# Reading a minibinder interface on ClpS

The target is the ATP-dependent Clp protease adapter protein ClpS from Rhodobacterales: MSETTVPPKVQTAPETKVRPERPHLYKVILLNDDYTPREFVVTVLMGIFRMTEAEALGVMLTAHRRGACVVAVFTREVAEMKAQQGTEAGQRKGYPLAFTTERED

The starting design is a 90-residue minibinder: MSEEEKKLLEEFMKFLDEDQKEILIEVLKFLKEYDPEEFEFLIELIEILYKLLKRYEKNGGEARERIRKELDAFFKALKEEYQEMKEEYQ

Computed backbone of the complex, before any changes:
């Protein structure tokens, strides 16, 4: 009986850019769906993401056309909180409304 | 197009400048012929925007500037998406 276990190689990451006070930014992304009422989506975008109504409608147009749209950029913790708030707002009403996060770079 | 939709568009167009009217008419004609589902979606968004503009109008004061800003933002997005829709159908 042979056991072959190779420990993962530690990649030395020579990119030693020290930027302790500049957190990475994260996109919050609205995913399109055809079931959440349009005015409810506008309300969430205005209330949670502080858009004007026209900005919210533009986001919805893009999301409907392309499947998704970036709605905001925050630090990781704030982006995750805002995405969860938006998604939970839809959940409370039984809607499939969804927001995700993605690192901006 | 229903009589309700025609009435909505007539009232909404009263807020638009001539360039915006031309853009909207062109987009609506294109979508009605080539993408009726997107046509209906756009009508729903216009209804939402129209209700907002009517609320601003009732408040007076700075209403004209706020209405103009909202329309400029909406039509910027519409122009960007309309161009891509046309390219997909060609």
């Amino acid at each position: 009986m042979s056991e072959t276990t190779v420990p993962p190689k530690v990649q030395t990451a020579p990119e030693t850019k020290v930027r302790p006070e500049r957190p990475h930014l994260y996109k919050v992304i609205l995913l399109n769906d055809d079931y959440t009422p349009r005015e409810f989506v506008v309300t969430v975008l205005m209330g949670i993401f502080r858009m004007t109504e026209a900005e919210a409608l533009g986001v919805m147009l893009t999301a409907h056309r392309r499947g998704a749209c970036v709605v905001a950029v925050f630090t990781r913790e704030v982006a995750e909180m805002k995405a969860q708030q938006g998604t939970e707002a839809g959940q409370r009403k039984g809607y499939p409304l969804a927001f995700t996060t993605e690192r901006e770079d | 197009m229903s009589e309700e939709e025609k009435k909505l568009l007539e009232e909404f167009m009263k807020f638009l400048d001539e360039d915006q009217k031309e853009i909207l008419i062109e987009v609506l004609k294109f979508l009605k012929e080539y993408d009726p589902e997107e046509f209906e979606f756009l009508i729903e968004l216009i209804e939402i925007l129209y209700k907002l503009l009517k609320r601003y109008e009732k408040n007076g004061g700075e209403a004209r500037e706020r209405i103009r800003k909202e329309l400029d933002a909406f039509f910027k997005a519409l122009k960007e998406e309309y161009q891509e829709m046309k390219e997909e159908y060609q």

The site is mostly helical. Target A54, L57, G58, M60 and L61 form a largely nonpolar surface, bordered by acidic E39 and E53, basic R38, R65 and R66, and H64. The binder meets it with helices 3 and 4.

All structures and binding changes here are computed, not measured. Each trial mutates the parent sequence, the best binder so far, and is compared with it.

## Trial 1: E38R and F41W

In helix 3, binder E38 hydrogen-bonds to target H64 and lies against R65, while F41 contacts target R38, M60, L61 and H64. With E38R and F41W, does the binder hold on any differently?

Result: Yes, its predicted hold is much weaker. Tryptophan keeps the same neighbors but may crowd them. Arginine loses the hydrogen bond and brings positive charge beside target R65.

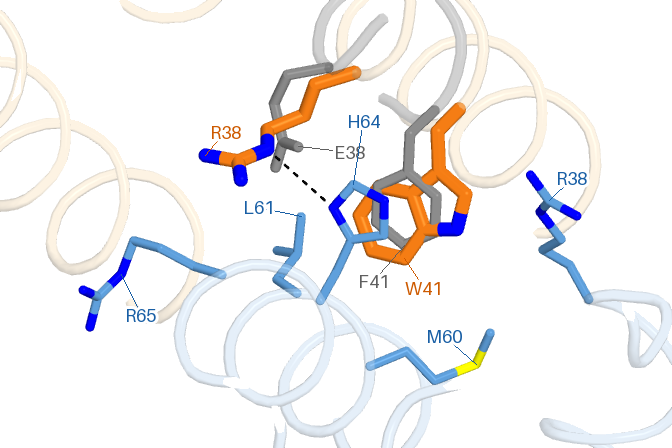
E38R and F41W near target R38, M60, L61, H64 and R65, with old side chains gray, new ones orange and target residues blue. The close-ups each come from a single predicted structure, whose polar contacts are dashed; the text goes by what most predictions agree on, which may be fewer bonds.

## Trial 2: L49D and E70D

Binder L49 rests on target L57, and E70, in helix 4, hydrogen-bonds to the backbone of target A54. Do L49D and E70D leave the target bound more firmly?

Result: No, far less firmly in the prediction. Binder D49 puts charge against a leucine, while the shortened D70 loses the backbone bond and sits near negative target E53. Either could be costly.

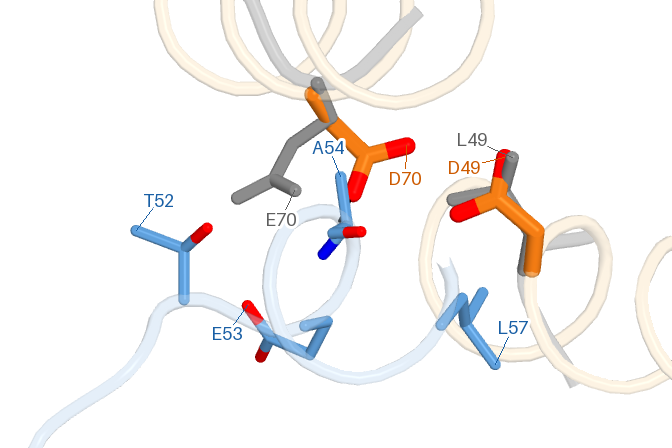
L49D and E70D with target T52, E53, A54 and L57.

## Trial 3: I48V and A73P

Binder I48 touches target R38, E39, E53 and L57, while A73 grazes A54. How do I48V and A73P change binding?

Result: They erode predicted binding. Valine retains only target E39 and L57. Proline reaches target E55 but may distort helix 4, where E70 loses its backbone bond.

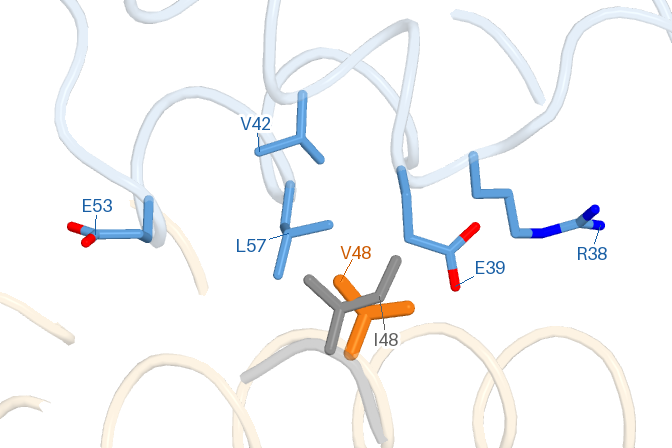
I48V with target R38, E39, V42, E53 and L57.

## Trial 4: E70K and E88K

Binder E70 bonds to the target backbone at A54, and E88 forms a salt bridge with target R65. Would ordering E70K with E88K give us a better binder?

Result: No, the prediction is a much worse one. Both interactions vanish, probably because lysine can neither accept a hydrogen bond nor pair with arginine.

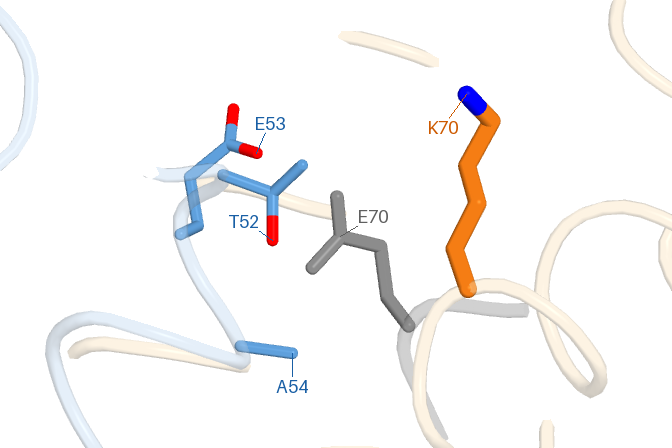
E70K with target T52, E53 and A54.

## Trial 5: F41W and L78I

Binder F41 and L78 both lean on target L61. True or false: the F41W and L78I variant binds less tightly.

Result: True, predicted binding drops sharply. Tryptophan loses target R38, and isoleucine only brushes L61. Two poor variants now share F41W, which suggests excess bulk there, though neither isolates it.

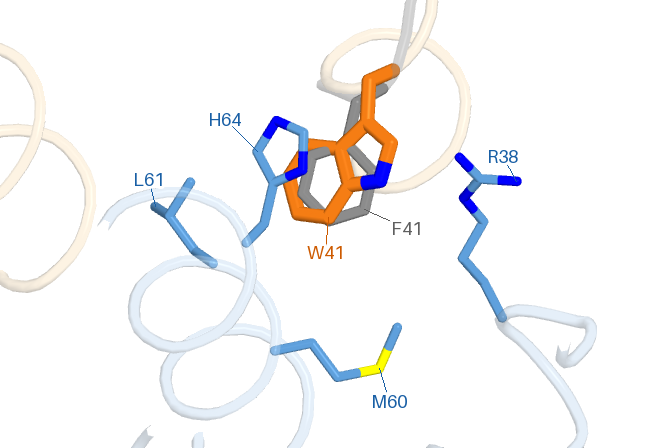
F41W with target R38, M60, L61 and H64.

## Trial 6: I48R and L49I

Binder I48 and L49 both cover target L57, with I48 also touching R38, E39 and E53. Do I48R and L49I make the binder stickier?

Result: No, it is modelled as far less sticky, despite new salt bridges from the arginine to target E39 and E53. Isoleucine keeps L57 and adds A54. Partly burying a charge may cost more than the bridges repay.

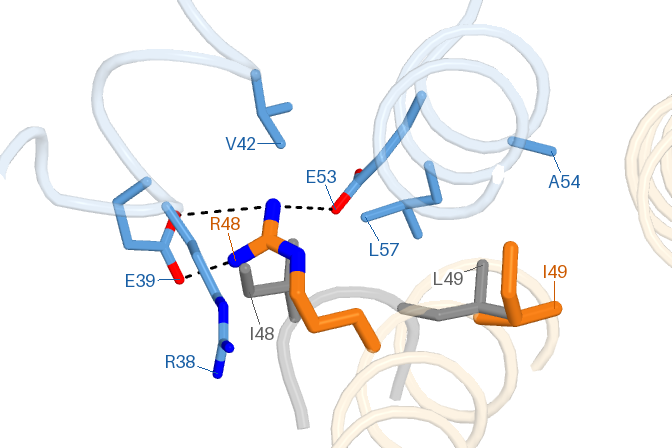
I48R and L49I with target R38, E39, V42, E53, A54 and L57.

## Trial 7: L28V and A77Y

Binder L28, in helix 2, has no lasting target contact, and A77 faces target G58. If we swap in L28V and A77Y, does the grip change?

Result: Yes, the predicted grip improves, and both mutations enter the parent sequence. Tyrosine covers target G58 and V59. Glycine's lack of a side chain plausibly leaves room for the ring, although L28V could contribute indirectly.

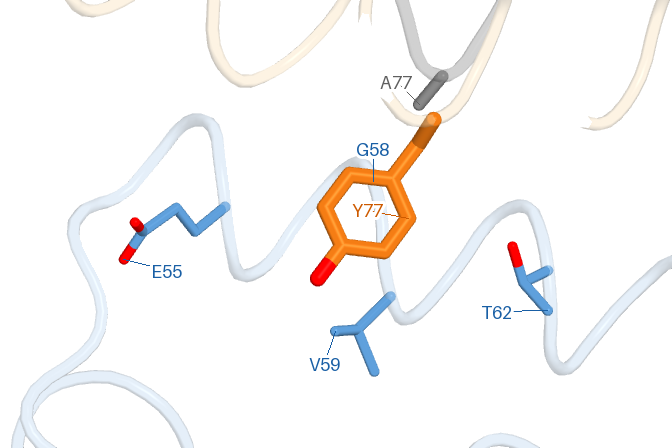
A77Y with target E55, G58, V59 and T62.

## Trial 8: L52F and F74L

Binder L52 touches target E53, and F74 lies over L57 and G58. Is the target held more firmly with L52F and F74L?

Result: No, computed binding is far weaker. Binder F52 adds target V42, but L74 loses both neighbors and merely skims A54. Uncovering the central patch may outweigh the gain at its edge.

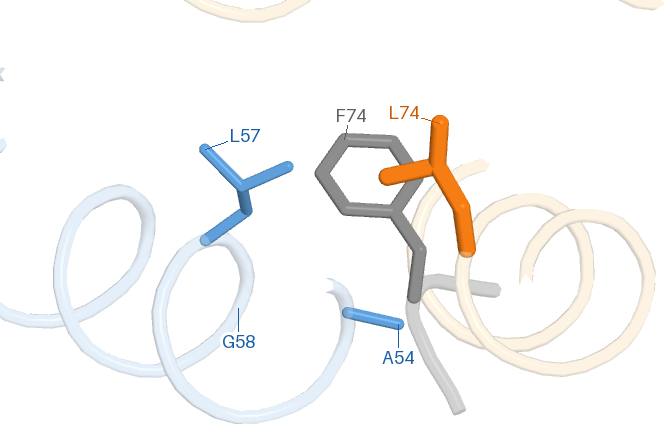
F74L with target A54, L57 and G58.

## Trial 9: A73V and L78V

Binder A73 scarcely reaches target A54 and E55, while L78 contacts L61. What do A73V and L78V do to binding?

Result: They boost predicted binding, and both are kept. Binder V73 settles against target A54 and E55, perhaps filling a gap. V78 withdraws from target L61, but binder F41 and Y82 pick up that contact.

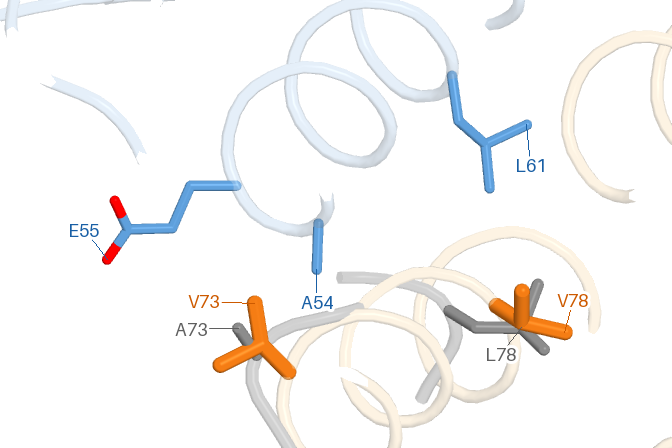
A73V and L78V with target A54, E55 and L61.

## Trial 10: F15L, E38M and L52A

Binder F15, in helix 1, is off the interface. E38 bonds to target H64 and R65, and L52 touches E53. Would F15L, E38M and L52A be a better binder to order?

Result: Yes, by prediction, and all three carry forward. Methionine lies along target H64 and R65. Alanine still touches target E53, which regains its salt bridge with binder R55. Easier packing may help, but the credit cannot be divided.

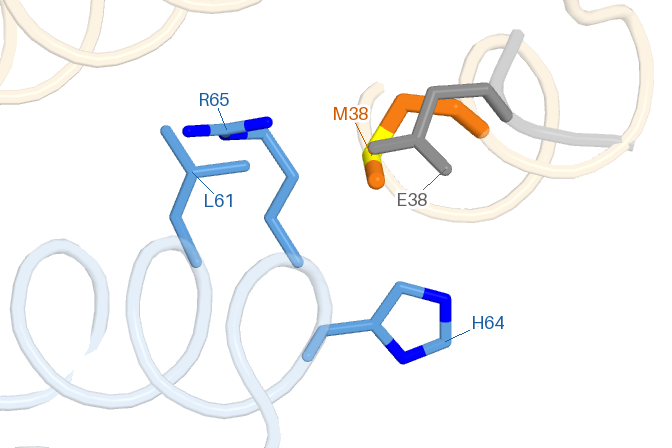
E38M with target L61, H64 and R65.

## Trial 11: R55H, V78I and M85F

Binder R55 pairs with target E53, V78 grazes L61, and M85 rests on R65. True or false: R55H, V78I and M85F loosen binding.

Result: False; predicted binding is roughly equal, so the parent sequence stays. The other two contacts persist, but histidine loses the salt bridge. New bridges from binder E84 to target R65 and R66 may compensate.

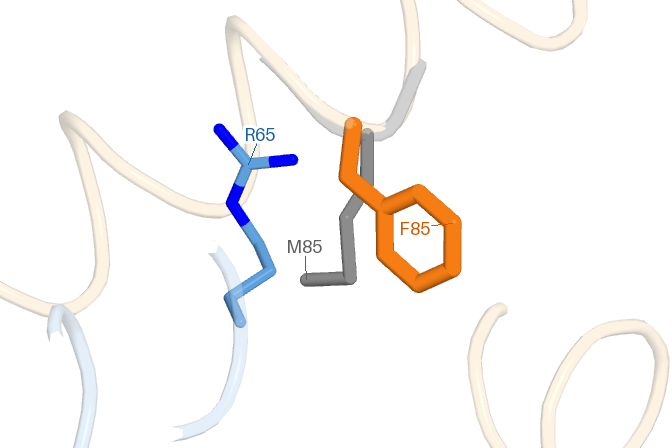
M85F with target R65.

## Trial 12: M38L and F41Y

Binder M38 touches target H64 and R65, and F41 spans target R38, M60, L61 and H64. Do M38L and F41Y add stickiness?

Result: No, the variant is predicted to be about equally sticky. Leucine keeps only target R65, and tyrosine keeps R38 and H64. The contacts do not explain why these losses cost so little.

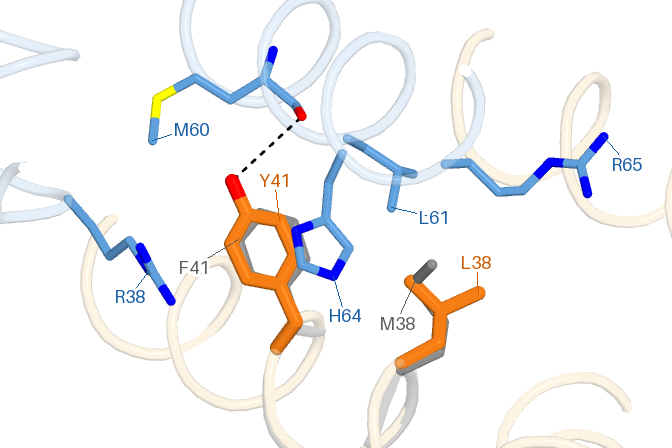
M38L and F41Y with target R38, M60, L61, H64 and R65.

## Trial 13: E44D, L49W and Y77L

Binder E44 pairs with target R38, L49 touches A54 and L57, and Y77 covers G58 and V59. Do E44D, L49W and Y77L alter the hold?

Result: Yes, the modelled hold weakens greatly. Aspartate keeps the bridge, tryptophan adds target E53, and leucine loses V59. Crowding at 49 or lost coverage at 77 could be responsible.

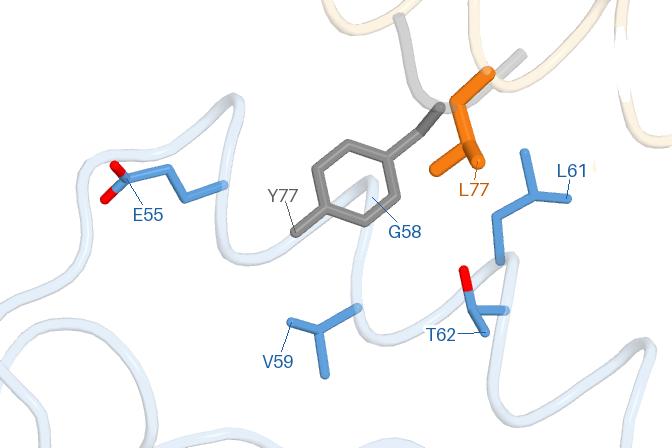
Y77L with target E55, G58, V59, L61 and T62.

## Trial 14: L15F, M38I and Y56K

Binder L15 is off the interface, M38 touches target H64 and R65, and Y56 hydrogen-bonds to E53. Do L15F, M38I and Y56K bind the target more firmly?

Result: No, about as firmly, by prediction. Isoleucine makes only slight contact, and lysine forms a salt bridge with target E53, perhaps an even trade for the hydrogen bond.

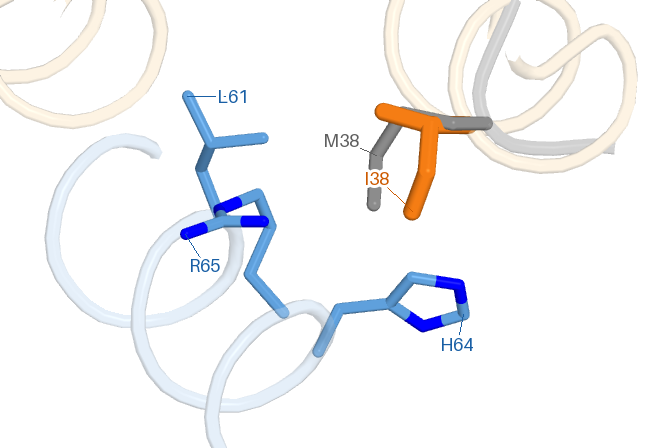
M38I with target L61, H64 and R65.

## Trial 15: M38S and E81D

Binder M38 lies against target H64 and R65. E81 touches target L61, hydrogen-bonds to T62 and pairs with R65 and R66. How do M38S and E81D affect binding?

Result: Predicted binding stays about as it is. Serine hydrogen-bonds to target H64, and aspartate keeps L61 and R65. Binder E84 picks up target R66, possibly cushioning the change.

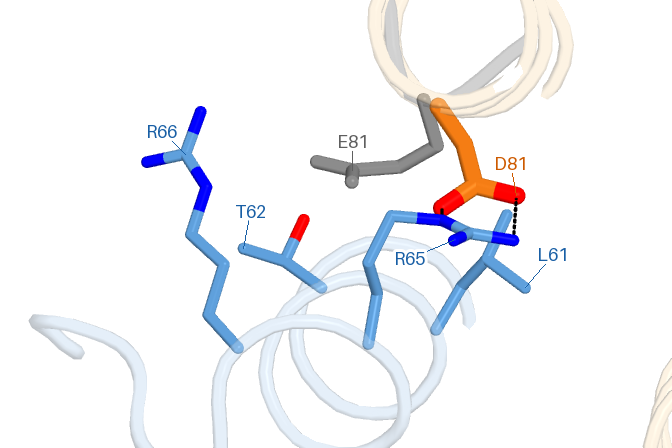
E81D with target L61, T62, R65 and R66.

## Trial 16: R66D and E88G

The binder's own R66 hardly reaches target E53, while E88 pairs with target R65. Is R66D with E88G a better binder to order?

Result: No, it is predicted to be about equivalent, although both contacts disappear. The bridge at 88 seems dispensable, which points toward E70K or the added positive charge in trial 4.

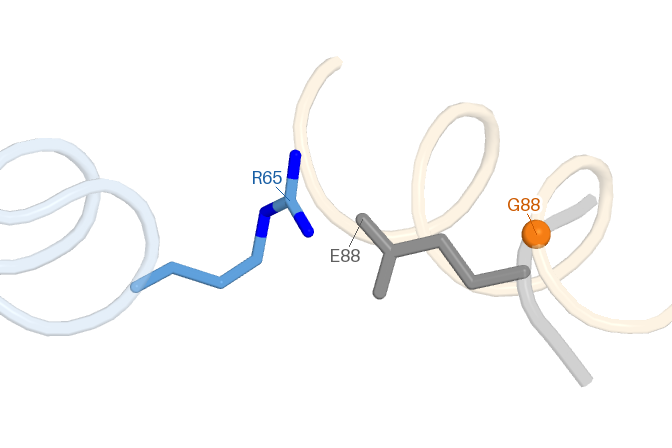
E88G with target R65.

## Trial 17: V78I, E81S and M85G

Binder V78 grazes target L61, E81 engages L61, T62, R65 and R66, and M85 rests on R65. True or false: V78I, E81S and M85G bind less tightly.

Result: False; computed binding is roughly equal. Glycine largely gives up target R65, but serine hydrogen-bonds to it, isoleucine meets L61, and binder E84 pairs with R66. This edge appears to accept several arrangements.

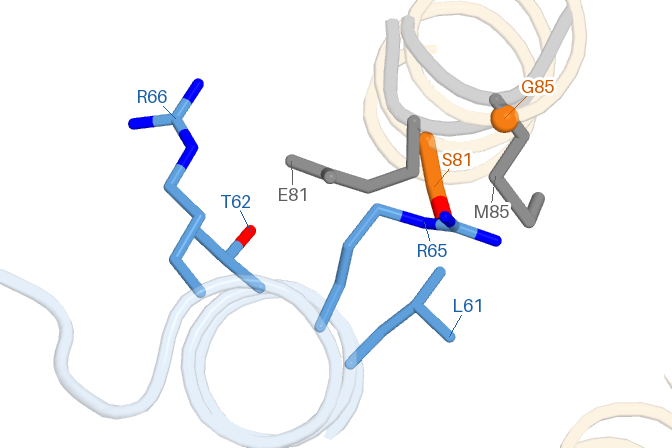
E81S and M85G with target L61, T62, R65 and R66.

## What this target wants

The best design comes from trial 10 and carries F15L, L28V, E38M, L52A, A73V, A77Y and L78V. It is predicted to bind far better than the start, with a confidently modelled interface.

Final sequence: MSEEEKKLLEEFMKLLDEDQKEILIEVVKFLKEYDPEMFEFLIELIEILYKALKRYEKNGGEARERIRKELDVFFKYVKEEYQEMKEEYQ

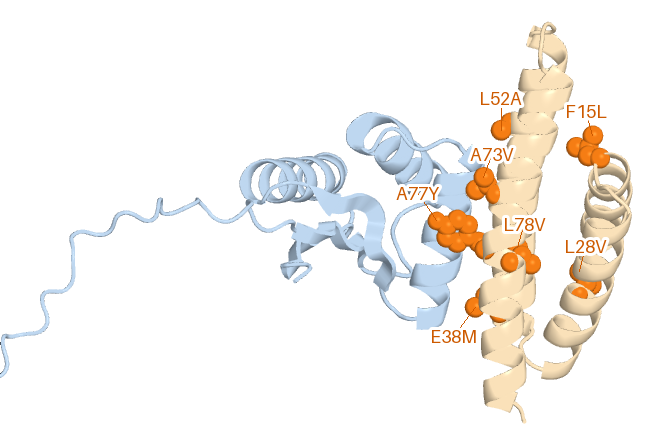
The final complex, with the target pale blue, the binder pale orange and side chains that differ from the start as orange spheres.

Every trial combines mutations, so preferences at single positions are inferences. The predictions favor nonpolar coverage of target A54 through L61: binder L45, I48 and L49 around target L57, with F74 beside them, V73 against A54, and Y77 over G58 and V59. Binder 41 suits phenylalanine or tyrosine, and E70 supplies the length and chemistry to bond with the target backbone.

The rim is more forgiving. Binder 38 accepts methionine, leucine, isoleucine or serine, and individual salt bridges from 55, 81 and 88 appear replaceable.

The predictions disfavor variants with charge at 48 or 49, tryptophan at 41 or 49, leucine at 74 or 77, proline at 73, or a replacement for E70. Close fit over the central patch seems to matter more than extra salt bridges.